The starting design is a minibinder of two helices, modelled against ureidoglycolate hydrolase from Pseudomonadota.

Target: MKEIVAQPLTPEDFAPFGDVIERGADPISINAGMCERHHDLARLDIQGGATGISLFDAEPRALPYEFNLVERHPLGSQAFLPMTMAPFLVIVAEDKDGTPAPPKAFLTQPGQGVNFYRNTWHGVLTPLESPDGTPGLFAVVDRIGDGANLEEYRFLESFKVVQF

Starting design: SEDEREIEEIEAEKREVRARFRPGWLALKGEIERLYRLSRRNPENRKEIRRQAKFAESLKFALTTEFLRIQAPKNERIERIRERMRRKRRQ

Computed backbone of the complex, before any changes:
Amino acid sequence: MKEIVAQPLTPEDFAPFGDVIERGADPISINAGMCERHHDLARLDIQGGATGISLFDAEPRALPYEFNLVERHPLGSQAFLPMTMAPFLVIVAEDKDGTPAPPKAFLTQPGQGVNFYRNTWHGVLTPLESPDGTPGLFAVVDRIGDGANLEEYRFLESFKVVQF
Amino acid sequence: SEDEREIEEIEAEKREVRARFRPGWLALKGEIERLYRLSRRNPENRKEIRRQAKFAESLKFALTTEFLRIQAPKNERIERIRERMRRKRRQ
Repeated sequence: MKEIVAQPLTPEDFAPFGDVIERGADPISINAGMCERHHDLARLDIQGGATGISLFDAEPRALPYEFNLVERHPLGSQAFLPMTMAPFLVIVAEDKDGTPAPPKAFLTQPGQGVNFYRNTWHGVLTPLESPDGTPGLFAVVDRIGDGANLEEYRFLESFKVVQF
Repeated sequence: SEDEREIEEIEAEKREVRARFRPGWLALKGEIERLYRLSRRNPENRKEIRRQAKFAESLKFALTTEFLRIQAPKNERIERIRERMRRKRRQ
């Protein structure tokens, strides 16, 4: 079983896989100064169908976290917007001629969400436990439509994500 | 069984750690909410108040990651016992 050390999620390190959705340094002041707009944080890419919003109510997971499955969505990007400030794991893999390379893992920083570019290999939604036991609730923006939009890949051996 | 009892003892340890962390975590959650409310009512001090809120957010995050760090070896102990139980059942 191969060990992966989760790194802090940063836009620089995540750039091959998608967008990090977070408050930035230079928001636009609107509504007579009563609101700061953090503009245009993610590039949604929906092929056919329609863009929709779903809620994912995911059970928190413990570290170390074991997995052997990644997935991707050929017809749409997929954005995950946490409705809490609790951390979650972001597991991704580069594509090598149609199969995933060995995965990487990131640990989100406070207030971060992600948008996976269309057809990006990623792990399932993995919120982490918090001391109050709050479930992992996410708003998810992705494709609603007909046709196959899921490709799974199961590695021959499992990976174990540990903290930095 | 002995293995099941051992797992439950570790789970009890995990619950005790959670109980120890929870009050501080909730206090920081409440302080963050208070600071954002204060920020809305105090435009002239909004930037400084929001800076304090962001700092409190980082402290709450640090508590969460420390909680996860403390629980990790307990989770590994449980998995080793479960693997041992699986081996016994195969025999």

The binder's Arg18, Phe21, Arg22, Trp25 and Leu26 line the target loop around Pro131 and Asp132. On its second helix, Phe61 rests against the target's Pro87 and Leu107 through Pro110, Phe67 and Leu68 cover target residues 128 to 131, and Arg50 forms a salt bridge with the target's Glu36. All structures here are computer models, and all binding effects are predicted from them rather than measured.

## Positions 25 and 49

Is binding enhanced by phenylalanine in place of the binder's Trp25 and leucine in place of Ile49?

Result: Yes, greatly enhanced in the prediction. Phe25 keeps the target's Pro131 and Asp132 and trades Ser130 for Met85, so the smaller, nonpolar ring may fit better there. Position 49 has no lasting contact either way, though its contribution cannot be separated out. This variant becomes the current lead.

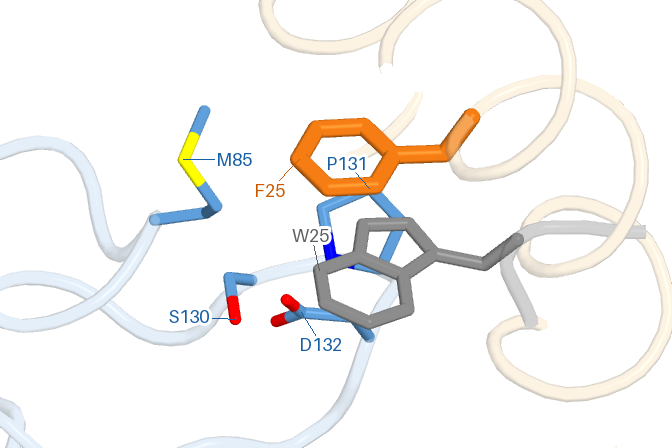
Phe25 replacing Trp25 near the target's Met85, Pro131 and Asp132, with the old side chain gray, the new orange and target residues blue. Each close-up shows one of several predicted models, with close polar atoms joined by dashes; only those that persist from model to model count as bonds in the text.

## Positions 36 and 68

Is there any binding benefit from leucine in place of Tyr36 and tyrosine in place of Leu68?

Result: None. The pair is a predicted liability. Leu36 gives up tyrosine's contact with the target's Arg23. Tyr68 hydrogen-bonds to the target's Glu129 backbone, but the binder's neighboring Phe67 loses Glu129 and Ser130, suggesting that the larger ring disturbs local packing.

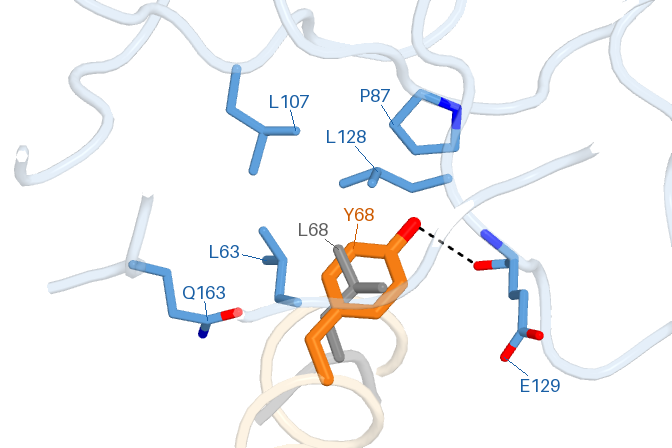
Tyr68 replacing Leu68 among the target's Leu63, Pro87, Leu128 and Glu129.

## Positions 63 and 67

Are tryptophan in place of the binder's Leu63 and serine in place of Phe67 expected to increase affinity?

Result: No; little change is expected. Trp63 loses leucine's faint touch on the target's Pro131, and Ser67 gives up most of the ring's packing on Glu129 through Pro131. New hydrogen bonds from the binder's Arg22 and Lys54 may compensate.

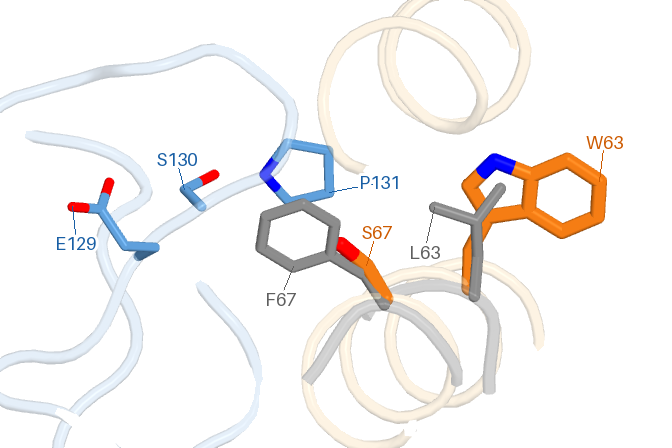
Ser67 and Trp63 replacing Phe67 and Leu63 beside target residues Glu129 through Pro131.

## Positions 25 and 50

What would you expect with methionine in place of Phe25 and lysine in place of Arg50?

Result: Expect weaker binding, likely. Flexible Met25 no longer packs against the target's Met85. Lys50 keeps the positive charge but only grazes the target's Glu36, where arginine made a salt bridge and also lay against Pro27. Either loss could be responsible.

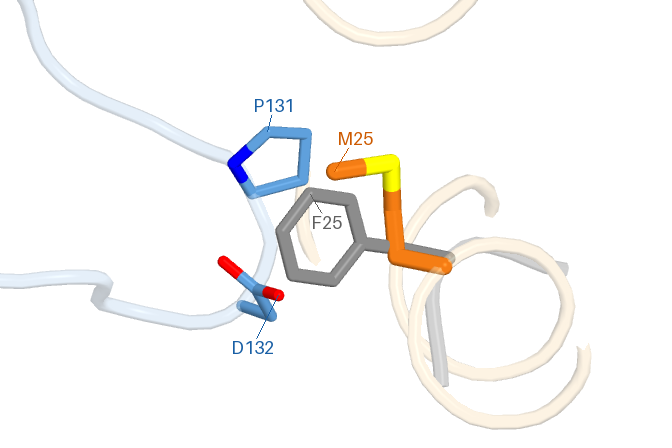
Met25 replacing Phe25 near the target's Pro131 and Asp132, with the old binder overlaid on the new pose.

## Positions 36 and 66

Would methionine in place of Tyr36 and alanine in place of Glu66 make the variant bind less well than the current lead?

Result: No, about as well by prediction, and the lead stays. Met36 loses the target's Arg23, while position 66 has no stable contact before or after. Tyr36 thus looks dispensable, which points suspicion at Tyr68 in the earlier pair.

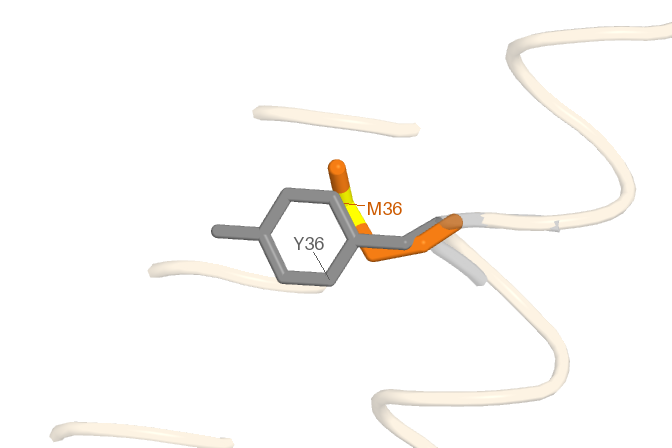
Met36 replacing Tyr36, with the old binder overlaid on the new pose and no target residue close enough to draw.

## Positions 61 and 67

Is binding enhanced by leucine in place of Phe61 and tryptophan in place of Phe67?

Result: No, predicted binding is sharply diminished. Leu61 keeps the target's Leu107, Gln109 and Pro110 and gains Pro87, but loses Pro8 and Phe164. Trp67 touches the same residues as before. The likelier cause is that leucine cannot span the hydrophobic patch the ring covered.

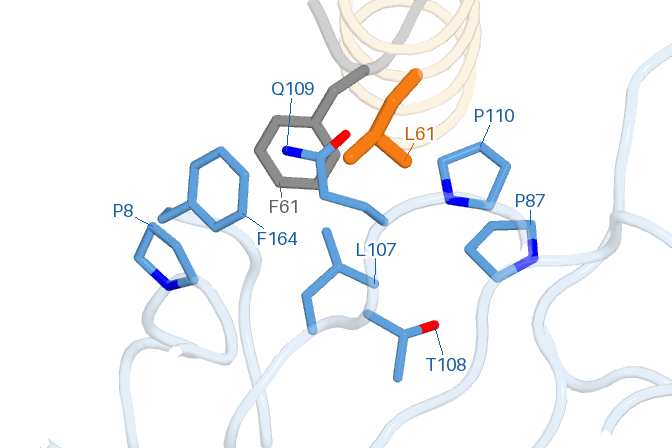
Leu61 replacing Phe61 among the target's Pro8, Leu107, Pro110 and Phe164.

## Positions 21 and 41

Any benefit from methionine in place of Phe21 and lysine in place of Arg41?

Result: None; the model marks them as a liability. Position 21 only brushes the target's Pro131 with either side chain, and Lys41 loses a marginal contact with the target's Met34. These small differences do not explain the decline.

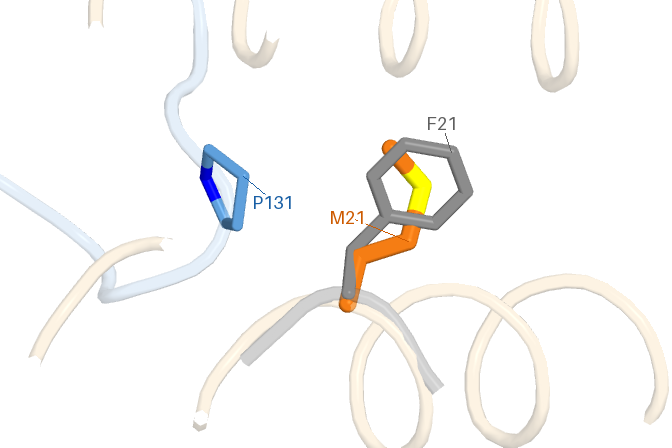
Met21 replacing Phe21 near the target's Pro131, with the old binder overlaid on the new pose.

## Positions 29 and 72

Are isoleucine in place of Lys29 and serine in place of Ala72 expected to increase affinity?

Result: Yes, an increase is expected. Position 29 lies against the target's Met85 in both designs, and an uncharged, hydrophobic side chain plausibly suits that neighbor better. Ser72, like alanine, just skims the target's Leu63 and Pro64. Neither is tested alone, and both pass into the new current lead.

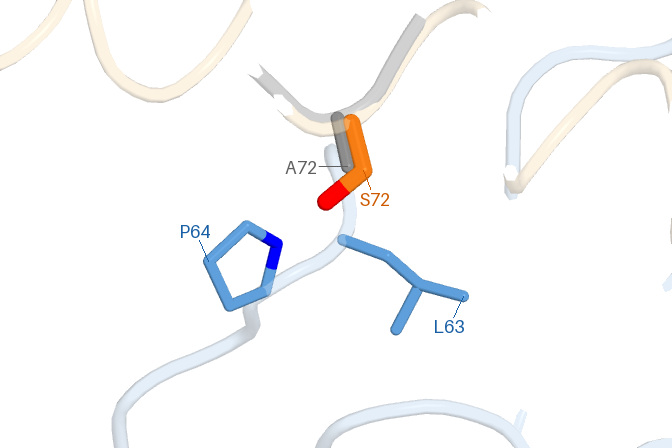
Ser72 replacing Ala72 beside the target's Leu63 and Pro64.

## Positions 50 and 65

What would you expect from tryptophan in place of Arg50 and leucine in place of Thr65?

Result: Expect roughly unchanged binding, so neither is kept. Trp50 forfeits the salt bridge to the target's Glu36 but settles against Gly24 and Ala25. Leu65 retains the backbone hydrogen bond to the target's Gln163 and adds Leu107. New packing may offset the lost charge pair.

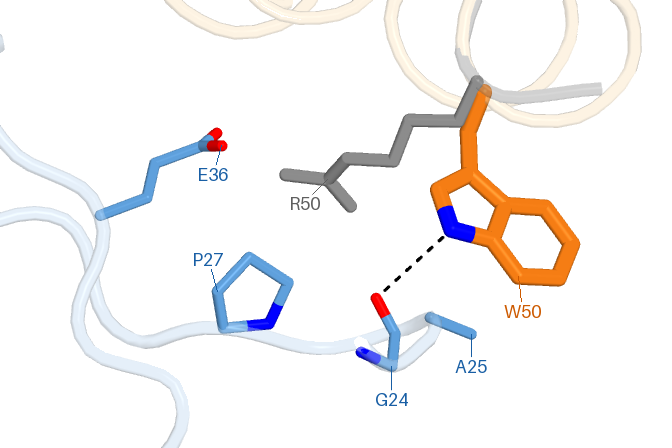
Trp50 replacing Arg50 near the target's Gly24, Ala25, Pro27 and Glu36.

## Positions 14 and 25

Would phenylalanine in place of Lys14 and alanine in place of Phe25 bind less well than the current lead?

Result: Yes, less well, the model predicts. Phe14 cannot maintain lysine's salt bridge to the target's Glu129. Ala25 still meets the target's Pro131 and Asp132 but falls short of Met85 and Pro110. Both losses may matter.

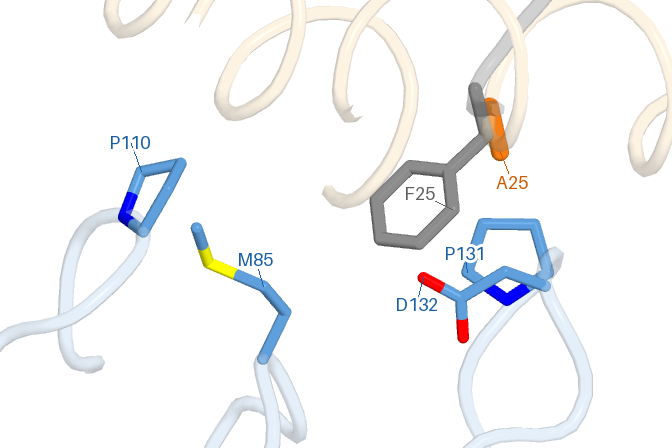
Ala25 replacing Phe25 among the target's Met85, Pro110, Pro131 and Asp132.

## Positions 39 and 40

Is binding enhanced by leucine in place of Ser39 and methionine in place of Arg40?

Result: No, it is predicted to be essentially unaltered, and the lead stands. Position 39 remains at the fringe of the target's Glu36. Met40 keeps the target's Cys35 and Glu36 and adds Met34, but salt bridges from the binder's Arg18 and Glu33 disappear, perhaps cancelling any gain.

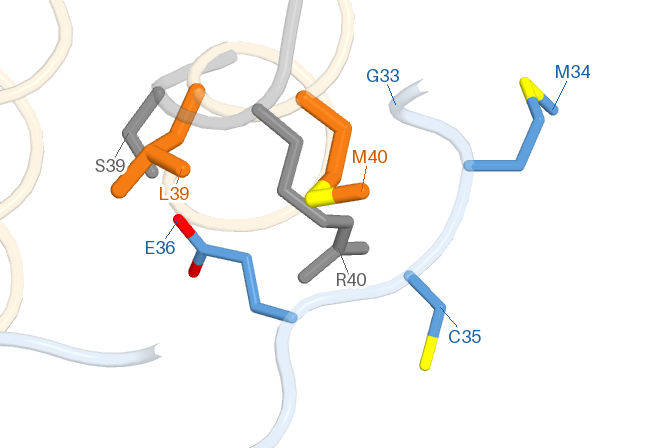
Met40 and Leu39 replacing Arg40 and Ser39 along target residues Gly33 through Glu36.

## Positions 25 and 32

Any binding benefit from proline in place of Phe25 and valine in place of Ile32?

Result: None. They are a severe predicted liability. Pro25 retains only the target's Pro131, and proline, lacking a backbone hydrogen-bond donor, may also distort the helix. Val32 grazes the target's Arg23 just as isoleucine does, making it the less likely cause.

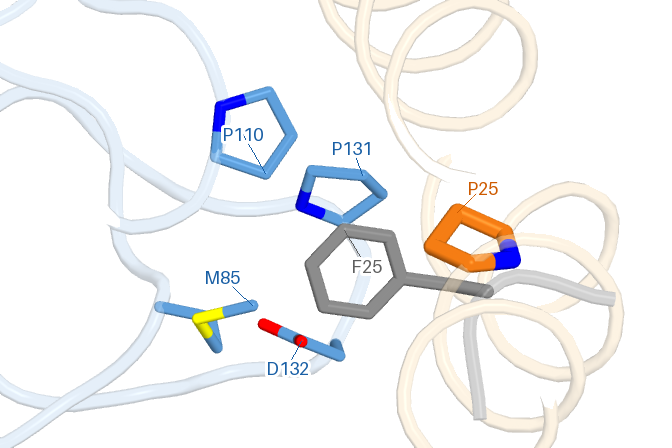
Pro25 replacing Phe25 near the target's Met85, Pro110, Pro131 and Asp132.

## Positions 22 and 25

Is tyrosine in place of both Arg22 and Phe25 expected to increase affinity?

Result: No; a large decrease is expected. The binder adopts a different pose, with both tyrosines leaving the target's Asp132 loop for Phe164. The added hydroxyl at 25 may fit poorly near the target's Met85, or losing arginine beside acidic Asp132 may matter.

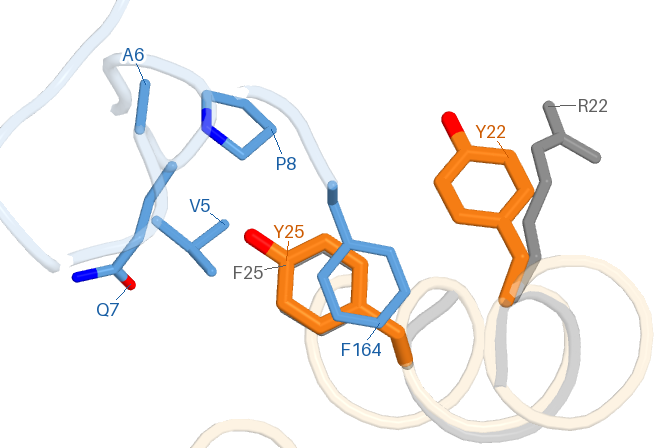
Tyr22 and Tyr25 replacing Arg22 and Phe25 near the target's Val5 through Pro8 and Phe164, with the old binder overlaid on the new pose.

## Positions 32 and 36

What would you expect with phenylalanine in place of Ile32 and tryptophan in place of Tyr36?

Result: Expect about the same binding, with the lead retained. Phe32 still only skirts the target's Arg23, and Trp36 leans on it as tyrosine did. The extra bulk seems to find nothing more to grip.

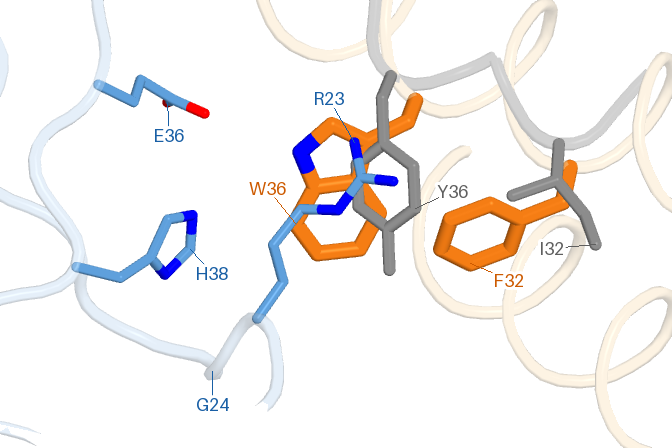
Trp36 and Phe32 replacing Tyr36 and Ile32 near the target's Arg23, Gly24, Glu36 and His38.

## Positions 57 and 61

Would lysine in place of Glu57 and leucine in place of Phe61 bind less well than the current lead?

Result: Yes, far less well by prediction. No reliable placement emerges, so new contacts are unknown. Glu57 only brushed the target's Gln109, whereas Phe61 covered Pro8, Leu107, Gln109 and Phe164. Both Leu61 variants fare badly, implicating the lost ring, though the charge reversal could contribute.

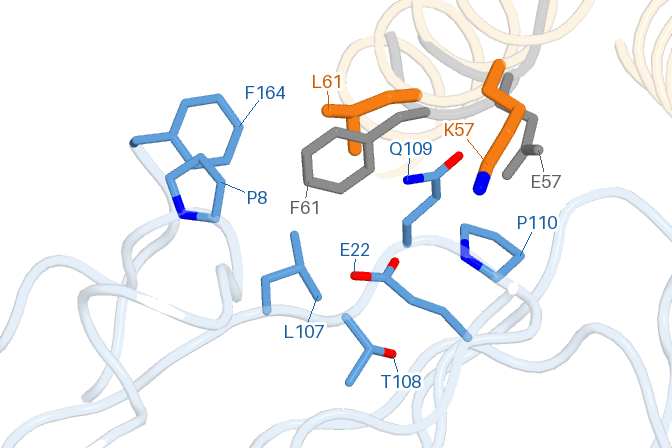
Leu61 and Lys57 replacing Phe61 and Glu57 near the target's Pro8, Leu107, Gln109 and Phe164, with the variant overlaid on the earlier pose.

## What the predictions favor

The best design carries Phe25, Ile29, Leu49 and Ser72. It has a confidently modelled interface and is predicted to bind far better than the start.

Final design: SEDEREIEEIEAEKREVRARFRPGFLALIGEIERLYRLSRRNPENRKELRRQAKFAESLKFALTTEFLRIQSPKNERIERIRERMRRKRRQ

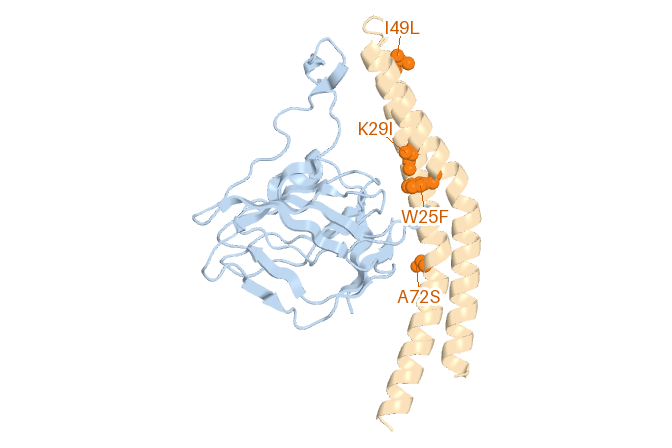
The final complex, with the target pale blue, the binder pale orange and side chains that differ from the start as orange spheres.

Since substitutions came in pairs, single-position lessons are inferences. The predictions favor two phenylalanine anchors on the binder: Phe25 between the target's Met85, Pro110 and Pro131, and Phe61 across its Pro8, Leu107 and Phe164. They also support hydrophobic Ile29 against the target's Met85 and leucine over tyrosine at binder position 68.

Around these anchors, the binder's Lys14 and Arg18 pair with the target's Glu129, and its Arg46 and Arg50 with Glu36, though the Arg50 bridge appears exchangeable for packing. Binder positions 32, 36, 39, 40, 63 and 65 to 67 tolerate some change. The predictions argue against shrinking either anchor, placing proline or tryptophan at 25, or putting tyrosines at both 22 and 25.